Interviewer: The target is a peptidylprolyl isomerase, with this sequence: MFRTSITRIARFNQLTPSISTIRPFSQTVARMTIPSLPGLQVEVTQEGSGVETKRGDTIDVHYTGTLTDGKKFDSSRDRNSPLTFTVGSGQVIKGWDEGLLGMKVGEKRILTIAPALGYGARGVGGVIPPNATLIFDTELVAIK
The starting binder is a nanobody, numbered, like the target, straight along the chain: EVQLVESGGGLVQAGGSLRLSCVASGIDISPWPTAWYRQPPGNERDWVATIFNDIITYADSVKGRFTVSRDNAKNTLYLQMNSLEPEDTATYYCWDAGYKIWGQGTLVTVSS

The predicted pose of the binder on its target:
């Protein structure tokens, strides 16, 4: 049970046949901030199904990475090829290794990653400036 | 073990060319940015070029003279250096942004 800033997830309650009124608005997944490391914000924007990712899983992820000013620096969708890697193993930046755990196939998350969990003061020359906060719009495509 | 190994450095006369290689083992370099940096004697490590998927960028000082490429089947990053000048003298390092690791470097000396 999370004791901090949990955005409420609302679902239709259809437990008995007594309710005939359709709610005036479709409930979408409310922004749900998952507790994580300091400097990592994880927001679930679309539910998935099935088993959850765990450390050591090989997974396929689609993503679009942007800086805080909105500038895109990379997207697997531009290549029509998801990124395949082993999560929780140090193959990717720390923000991904932690932010993509507990994720179900078809789930989408926005990861907001402080520099210490990304590329730090060095950045990536020509692509990511020093001390950049990174925003990744991610989708879990498969667990292999 | 995860490592990057640079090679191809050496002594070359100004105006000459050299091709550096960086072979990765224990990791796949294709998913993340890979880059060349250089450290001139007694100076800070400077960025040279980055390849990230289809995005290729160069420092202004090397544009038009240096070309970075990657052979994913060989897990190898290359730096073709043409029209070399004495100021290109440095130890050249490859960098993998996924693991945030460096190679050990290869020395390039450009003589007048």
């Amino acid at each position: 049970m999370f004791r901090t800033s949990i955005t409420r997830i609302a679902r239709f309650n259809q437990l008995t046949p007594s309710i005939s009124t359709i709610r005036p608005f479709s409930q979408t997944v409310a922004r749900m901030t998952i507790p994580s490391l300091p400097g990592l914000q994880v927001e679930v924007t679309q539910e998935g199904s099935g088993v959850e990712t765990k450390r050591g899983d090989t997974i396929d992820v689609h993503y679009t990475g942007t800086l805080t000013d909105g500038k895109k620096f990379d997207s697997s969708r531009d290549r029509n090829s998801p990124l395949t890697f082993t999560v929780g193993s140090g193959q990717v930046i720390k923000g991904w290794d932690e932010g993509l755990l507990g994720m179900k196939v078809g789930e989408k998350r926005i990861l907001t990653i402080a520099p210490a969990l990304g590329y730090g003061a060095r950045g990536v020359g020509g692509v990511i400036p020093p001390n950049a906060t990174l925003i990744f719009d991610t989708e879990l495509v498969a667990i292999k | 073990e995860v490592q990057l190994v640079e090679s191809g450095g050496g002594l070359v006369q100004a105006g000459g060319s050299l091709r550096l290689s960086c072979v990765a083992s224990g990791i796949d370099i294709s998913p993340w940015p890979t880059a060349w940096y250089r450290q001139p004697p007694g100076n800070e490590r400077d960025w040279v070029a980055t390849i990230f998927n289809d995005i290729i960028t160069y420092a202004d000082s090397v544009k038009g003279r240096f070309t970075v490429s990657r052979d994913n089947a060989k897990n190898t990053l290359y730096l073709q250096m043409n029209s070399l000048e004495p100021e290109d003298t440095a130890t050249y390092y490859c960098w993998d942004a996924g693991y945030k690791i460096w190679g050990q470097g290869t020395l390039v000396t450009v003589s007048s």
Every structure and every binding outcome discussed here is inferred from computed models; nothing has been measured.

Interviewer: The first mutant carries phenylalanine 52 to glutamate, in the binder's second binding loop (CDR2). How should it be ranked against the starting design in binding the target?

Designer: Below it, by prediction. The binder's Phe52 lies against the target's Phe73, Asp74 and Val127. The model cannot place Glu52 reliably, so its new contacts are unknown. A likely reason is charge: glutamate is negative, and it would sit among greasy side chains and near the negative Asp74. The starting design remains the running best.

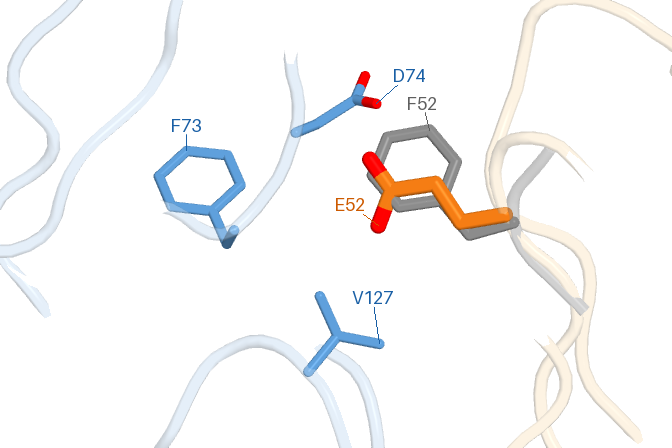
Close-up of phenylalanine 52 to glutamate, old side chain gray and new one orange, laid onto the earlier design's pose, with the target's Phe73, Asp74 and Val127 in blue. Each close-up shows one of several predicted models, with close polar atoms joined by dashes; the text follows the consensus of the predictions, so the two can differ.

Interviewer: Next is threonine 57 to histidine, at the far end of CDR2. Does this change disrupt the binder's association with the target?

Designer: No, association is predicted to be about unchanged. Thr57 only grazes the target's Gly125 and Gly126, while His57 rests against Val127. The larger ring finds a new neighbor, yet the ranking hardly moves, perhaps because this position sits at the margin of the interface. The change is not kept.

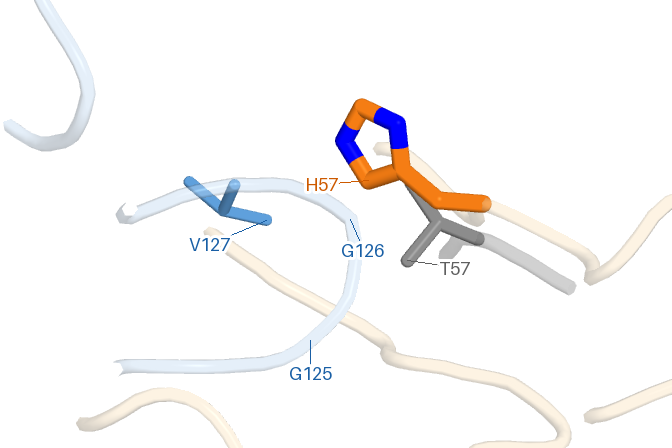
Close-up of threonine 57 to histidine with the target's Gly125, Gly126 and Val127.

Interviewer: The next mutant combines three changes: threonine 50 to glutamate and asparagine 53 to methionine, both in CDR2, and tyrosine 99 to glycine in the third loop, CDR3. Does it bind the target less or more avidly than the running best?

Designer: Less avidly, the models suggest. In the running best, the side chain of Thr50 hydrogen-bonds to the backbone of the target's Gly125 and touches Val127. Asn53 hydrogen-bonds to Asp74 and lies along Arg79, and Tyr99 covers Gly90 and Gln91. None of the replacements gets a trustworthy position. Glycine has no side chain to cover anything, and methionine is a poor hydrogen-bonding partner, so lost contacts may explain the drop, but the three changes cannot be separated. The starting design still leads.

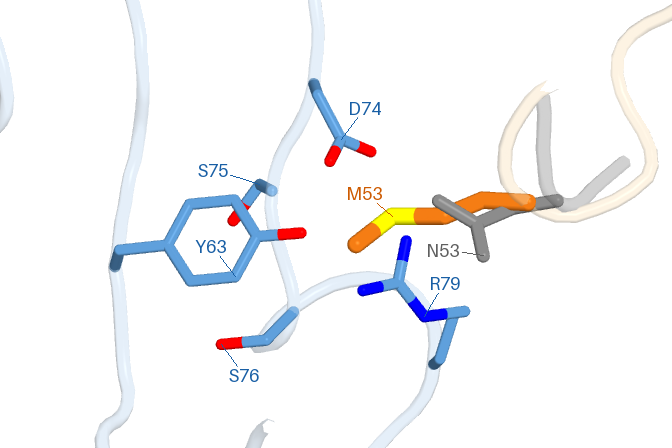
Close-up of asparagine 53 to methionine, laid onto the earlier design's pose, with the target's Tyr63, Asp74, Ser75, Ser76 and Arg79.

Interviewer: Now proline 31 to asparagine, in the first loop, CDR1, together with asparagine 53 to aspartate. Would this pair damage the interface between binder and target?

Designer: Yes, binding is expected to suffer. Pro31 leans on the target's Leu83, and Asn53 has the contacts with Asp74 and Arg79 already described. Neither new side chain is placed with confidence. One plausible cause is that Asp53 brings a negative charge close to the negative Asp74, while Asn31 offers Leu83 a polar group. The pair is tested only together, so the blame stays shared, and neither change is kept.

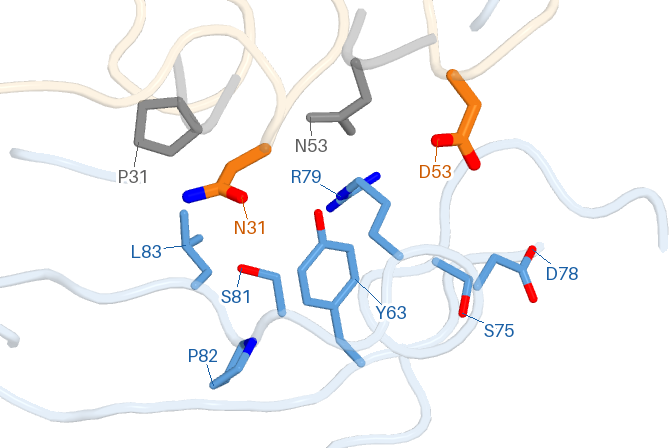
Close-up of proline 31 to asparagine and asparagine 53 to aspartate with target residues including Tyr63, Arg79 and Leu83.

Interviewer: Alanine 97 to isoleucine is a single change in CDR3. How should this mutant be ranked against the running best?

Designer: Below the running best, according to the prediction. Ala97 sits snugly against the target's Tyr119. Isoleucine is just as nonpolar but much bulkier, and the model gives no dependable pose for it. Since greasiness is preserved, size is the likelier problem. Alanine stays.

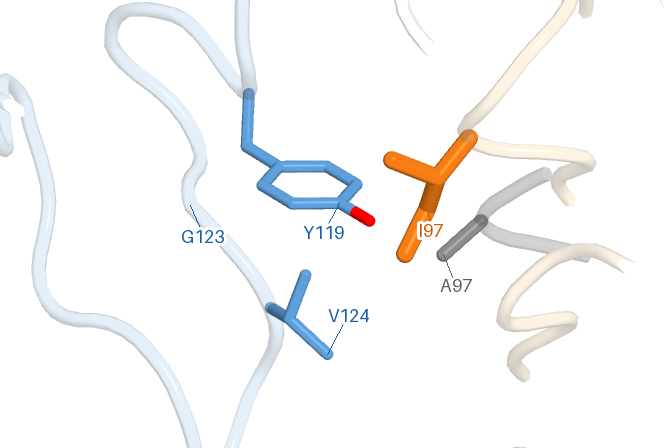
Close-up of alanine 97 to isoleucine with the target's Tyr119, Gly123 and Val124.

Interviewer: Proline 33 to alanine falls in CDR1. Does it disrupt association with the target?

Designer: No, association is predicted to improve. Pro33 packs against the target's Val124, and the smaller Ala33 touches it only lightly. Elsewhere, the binder's Asn53 gains a hydrogen bond to the target's Tyr63. Perhaps the smaller side chain lets the surroundings settle better, though that is only an inference. Ala33 is carried forward, making this mutant the running best.

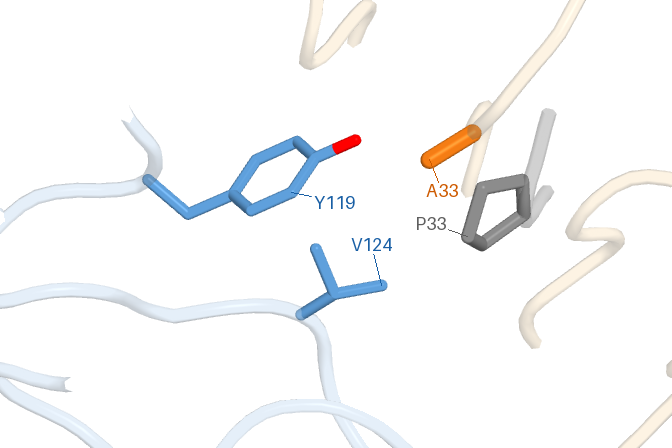
Close-up of proline 33 to alanine with the target's Tyr119 and Val124.

Interviewer: On top of Ala33 comes aspartate 28 to glutamate, near the start of CDR1. Is the mutant predicted to bind less or more avidly than the running best?

Designer: More avidly, as modelled. The charge is unchanged and the side chain is slightly longer, but both versions merely skim the target's Gln91. The visible gains are in CDR2, where Phe52 now reaches Val124 and Thr57 rests on Gly126. The contacts at position 28 do not explain the improvement. Glu28 joins Ala33 in the running best.

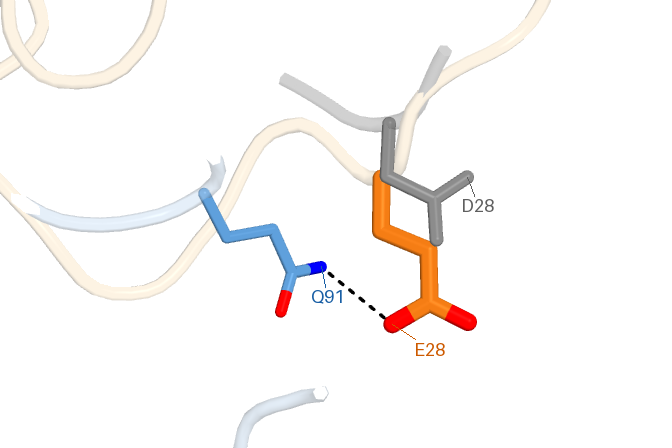
Close-up of aspartate 28 to glutamate with the target's Gln91.

Interviewer: Glycine 98 to alanine adds a single methyl group in CDR3. Does it damage the interface?

Designer: No, it is expected to benefit binding. Gly98 passes close to the target's Gly90, Gln91 and Val92 without real packing, whereas Ala98 packs on Val92. The binder's Trp32 also picks up a hydrogen bond to Tyr63. A small nonpolar group beside a valine is a reasonable explanation. Ala98 is kept, alongside Ala33 and Glu28.

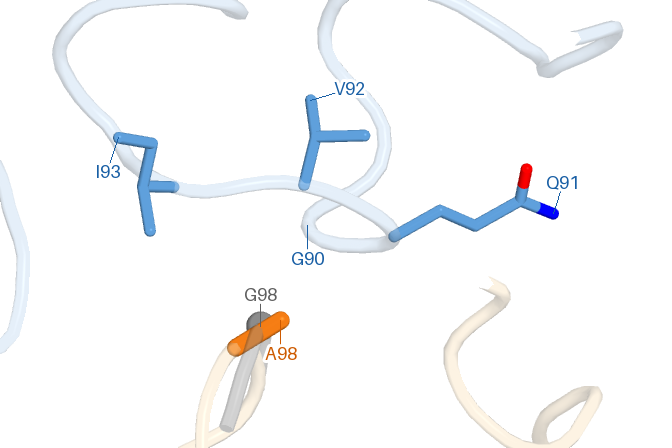
Close-up of glycine 98 to alanine with the target's Gly90, Gln91, Val92 and Ile93.

Interviewer: Position 97 returns, this time as alanine 97 to methionine. How should this mutant be ranked against the running best?

Designer: Far below it, in the computed ranking. Met97 actually makes more contacts than Ala97: it touches the target's Asp74, Tyr119 and Val124, and its backbone hydrogen-bonds to Tyr119. In exchange, Trp32 loses its hydrogen bond to Tyr63 and Ala33 loses its packing on Val124. As with isoleucine, excess bulk is the probable fault, here seeming to push neighbors out of place. Ala97 stays.

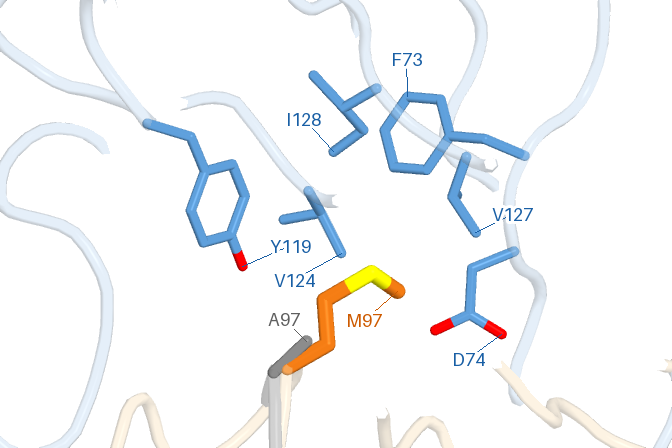
Close-up of alanine 97 to methionine, the old binder laid onto the new pose, with target residues including Asp74, Tyr119 and Val124.

Interviewer: Another triple follows: isoleucine 55 to tryptophan in CDR2, with alanine 98 to phenylalanine and tyrosine 99 to threonine in CDR3. Does it disrupt association with the target?

Designer: Yes, and the predicted loss is large. Ile55 packs on the target's Asp74, Ala98 on Val92, and Tyr99 on Gly90 and Gln91. No replacement has a pose worth trusting. Two side chains become much larger and one smaller, so poor fit is a fair guess, but nothing shows which change matters most. The running best is unchanged.

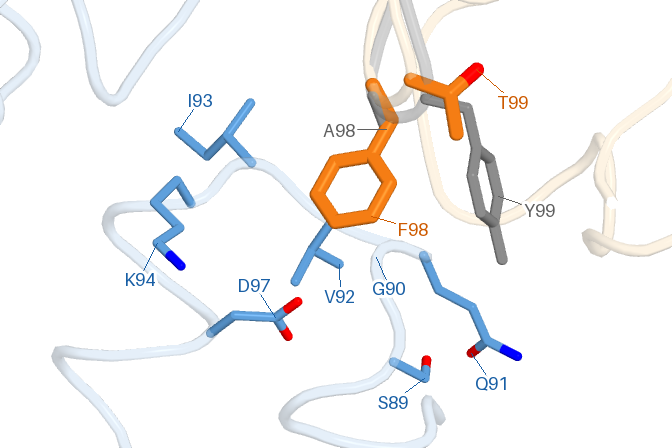
Close-up of alanine 98 to phenylalanine and tyrosine 99 to threonine, laid onto the earlier design's pose, with target residues including Gly90, Gln91 and Val92.

Interviewer: Phenylalanine 52 to leucine keeps that CDR2 position nonpolar. Is the mutant predicted to bind less or more avidly than the running best?

Designer: Less avidly, by prediction. Phe52 now spans the target's Phe73, Asp74, Tyr119, Val124 and Val127, and Leu52 keeps only Asp74 and Val127. Trp32 shifts its hydrogen bond from Tyr63 to Tyr119, and Trp47 gains one to the backbone of Gly125, without rescuing the ranking. Leucine is smaller and lacks the aromatic ring, which probably leaves this surface less well covered. Phe52 stays.

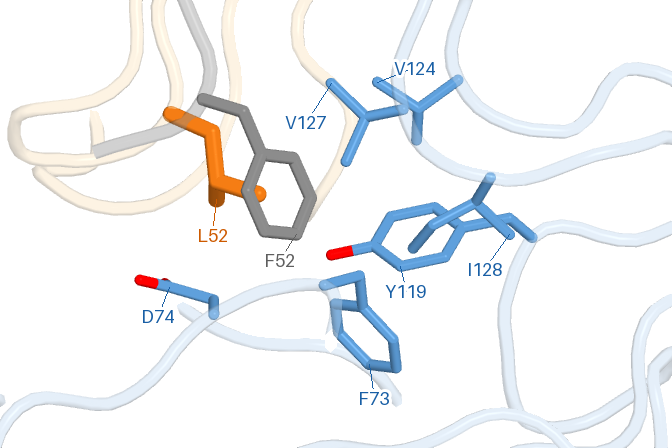
Close-up of phenylalanine 52 to leucine with target residues including Phe73, Asp74, Tyr119, Val124 and Val127.

Interviewer: The next triple is proline 31 to phenylalanine and alanine 33 to aspartate in CDR1, plus asparagine 53 to leucine in CDR2. Would it damage the interface?

Designer: Yes, binding is modelled as suffering badly. Phe31 has no lasting contact where Pro31 packs on the target's Leu83. Asp33 trades Val124 for a hydrogen bond and packing with Tyr119, and Leu53 packs on Tyr63 instead of hydrogen-bonding to it. Trp32 meanwhile loses its contacts with Tyr63 and Trp96. That lost aromatic packing may be costly, but the damage cannot be assigned to one change. All three are dropped.

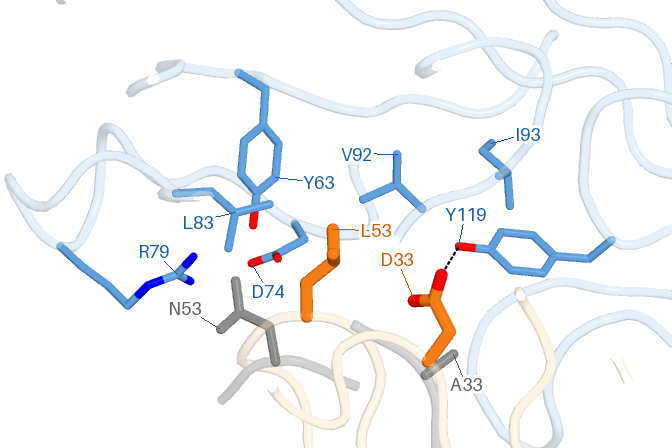
Close-up of asparagine 53 to leucine and alanine 33 to aspartate with target residues including Tyr63, Leu83 and Tyr119.

Interviewer: Now tryptophan 32 to leucine in CDR1, asparagine 53 to glycine in CDR2 and tyrosine 99 to arginine in CDR3, all together. How should this mutant be ranked?

Designer: Above the running best, by prediction. On paper much is given up: Trp32 has a hydrogen bond to the target's Tyr63 and broad packing that includes Leu83, Val92 and Trp96, while Leu32 only brushes its neighbors. Gly53 loses Asn53's hydrogen bond to Tyr63. Arg99, however, hydrogen-bonds through its side chain to the backbone of Ser89 and Gly90, and Lys100 now packs on Tyr119. Arginine's long polar side chain may offset the losses, though no single change can claim the gain. Leu32, Gly53 and Arg99 are all carried forward.

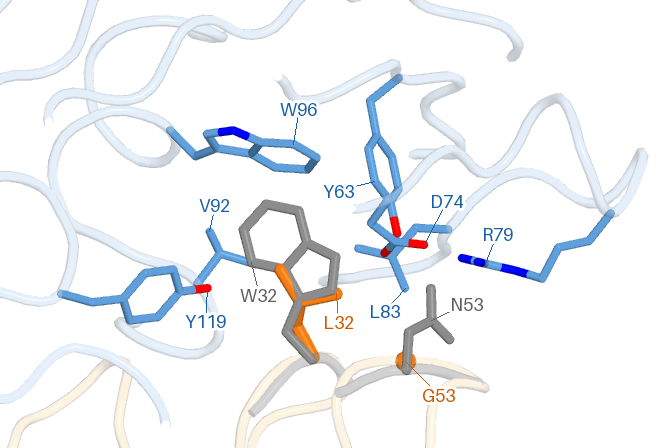
Close-up of tryptophan 32 to leucine and asparagine 53 to glycine with target residues including Tyr63, Leu83, Val92 and Trp96.

Interviewer: Glutamate 28 to serine in CDR1 is paired with aspartate 54 to tyrosine in CDR2. Does this pair disrupt association?

Designer: No, association is predicted to stay about level. Glu28 by now hydrogen-bonds to the target's Gln91, and Ser28 hardly reaches it. Asp54 forms a salt bridge with Arg79, whereas Tyr54 simply packs there. Losing both polar contacts costs little overall, perhaps because they lie in exposed surroundings. The running best keeps Glu28 and Asp54.

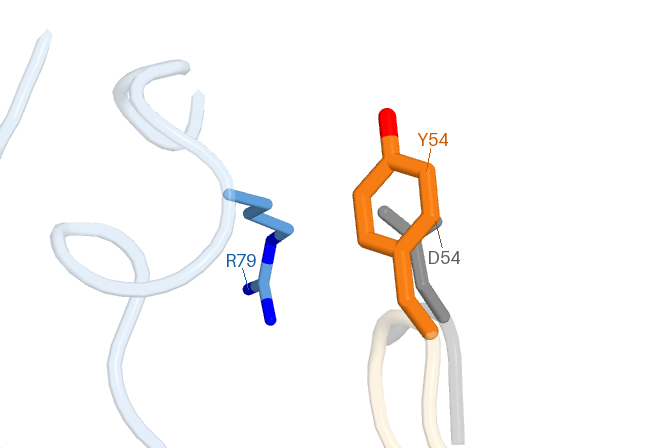
Close-up of aspartate 54 to tyrosine with the target's Arg79.

Interviewer: Aspartate 54 to glycine and threonine 57 to alanine both trim CDR2. Is the mutant predicted to bind less or more avidly than the running best?

Designer: More avidly, the prediction says. Yet Gly54 gives up the salt bridge and barely meets the target's Asp74 and Arg79, Ala57 just skims Gly126, and Ala33 loses its packing on Val124. The listed contacts do not account for the gain, and the pair cannot be split. Both Gly54 and Ala57 are kept.

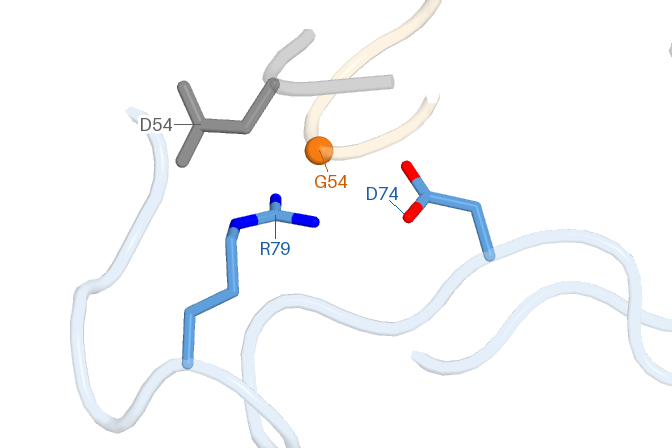
Close-up of aspartate 54 to glycine with the target's Asp74 and Arg79.

Interviewer: This mutant joins glutamate 28 to threonine and threonine 34 to valine in CDR1 with isoleucine 55 to threonine in CDR2. Does it damage the interface?

Designer: No, it is expected to help binding. Thr28 packs on the target's Gln91 in place of Glu28's hydrogen bond, and position 34 has no steady target contact before or after. Ile55 merely packs on Asp74, but Thr55 hydrogen-bonds to it through both side chain and backbone, and its side chain also bonds to the backbone of Phe73. Threonine's polar group probably suits this spot better, though the three changes arrive together. All are kept.

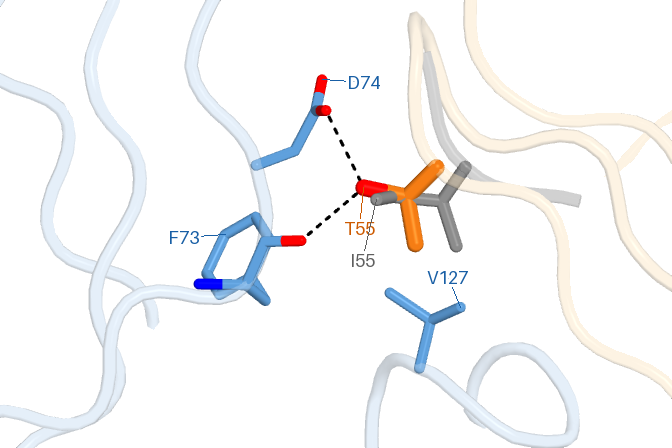
Close-up of isoleucine 55 to threonine with the target's Phe73, Asp74 and Val127.

Interviewer: Which design finishes as the overall best?

Designer: This last mutant, predicted to rank far better than the starting design, with a confidently modelled interface. Its sequence is: EVQLVESGGGLVQAGGSLRLSCVASGITISPLAVAWYRQPPGNERDWVATIFGGTIAYADSVKGRFTVSRDNAKNTLYLQMNSLEPEDTATYYCWDAARKIWGQGTLVTVSS

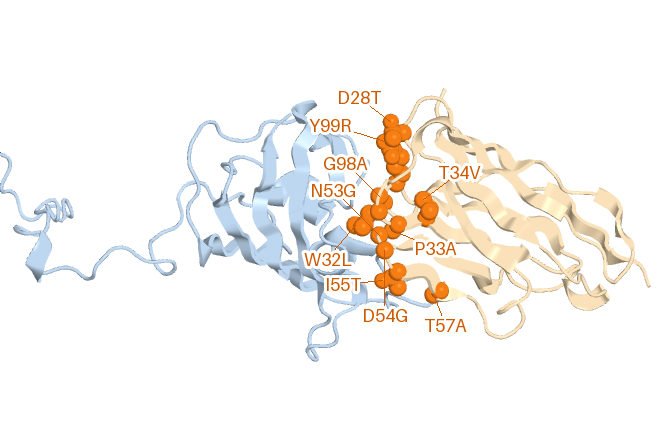
The whole final complex, target pale blue and binder pale orange, with the side chains that differ from the start as orange spheres.

Interviewer: What does this target want from a binder?

Designer: The predictions favor a large aromatic at 52, where Phe52 covers Phe73, Tyr119, Val124 and Val127; both glutamate and leucine rank worse alone. They favor alanine at 97, against Tyr119, since two bulkier side chains fail there singly. Small nonpolar residues also suit 33 and 98, where alanine helps alone; aspartate at 33 and phenylalanine at 98 appear only in losing combinations.

Other lessons are less certain. Arginine at 99 and threonine at 55 look favorable for their hydrogen bonds to the Ser89 and Phe73 backbones, but each arrives in a group. Pro31 and Thr50 seem worth keeping, as their replacements appear only in losing groups. At 53, glycine is accepted in a winning group, while methionine, aspartate and leucine sit in losing ones. Positions 28, 54 and 57 tolerate variety, so the Arg79 salt bridge looks dispensable. Trp47, Trp95, Lys100 and Trp102 also touch the target, but no change tests them.

What to avoid, then, is bulk at 97, negative charge at 52, and judging a change by its number of contacts alone: methionine 97 gains contacts and falls far behind, while glycine 54 loses them within a pair that moves ahead.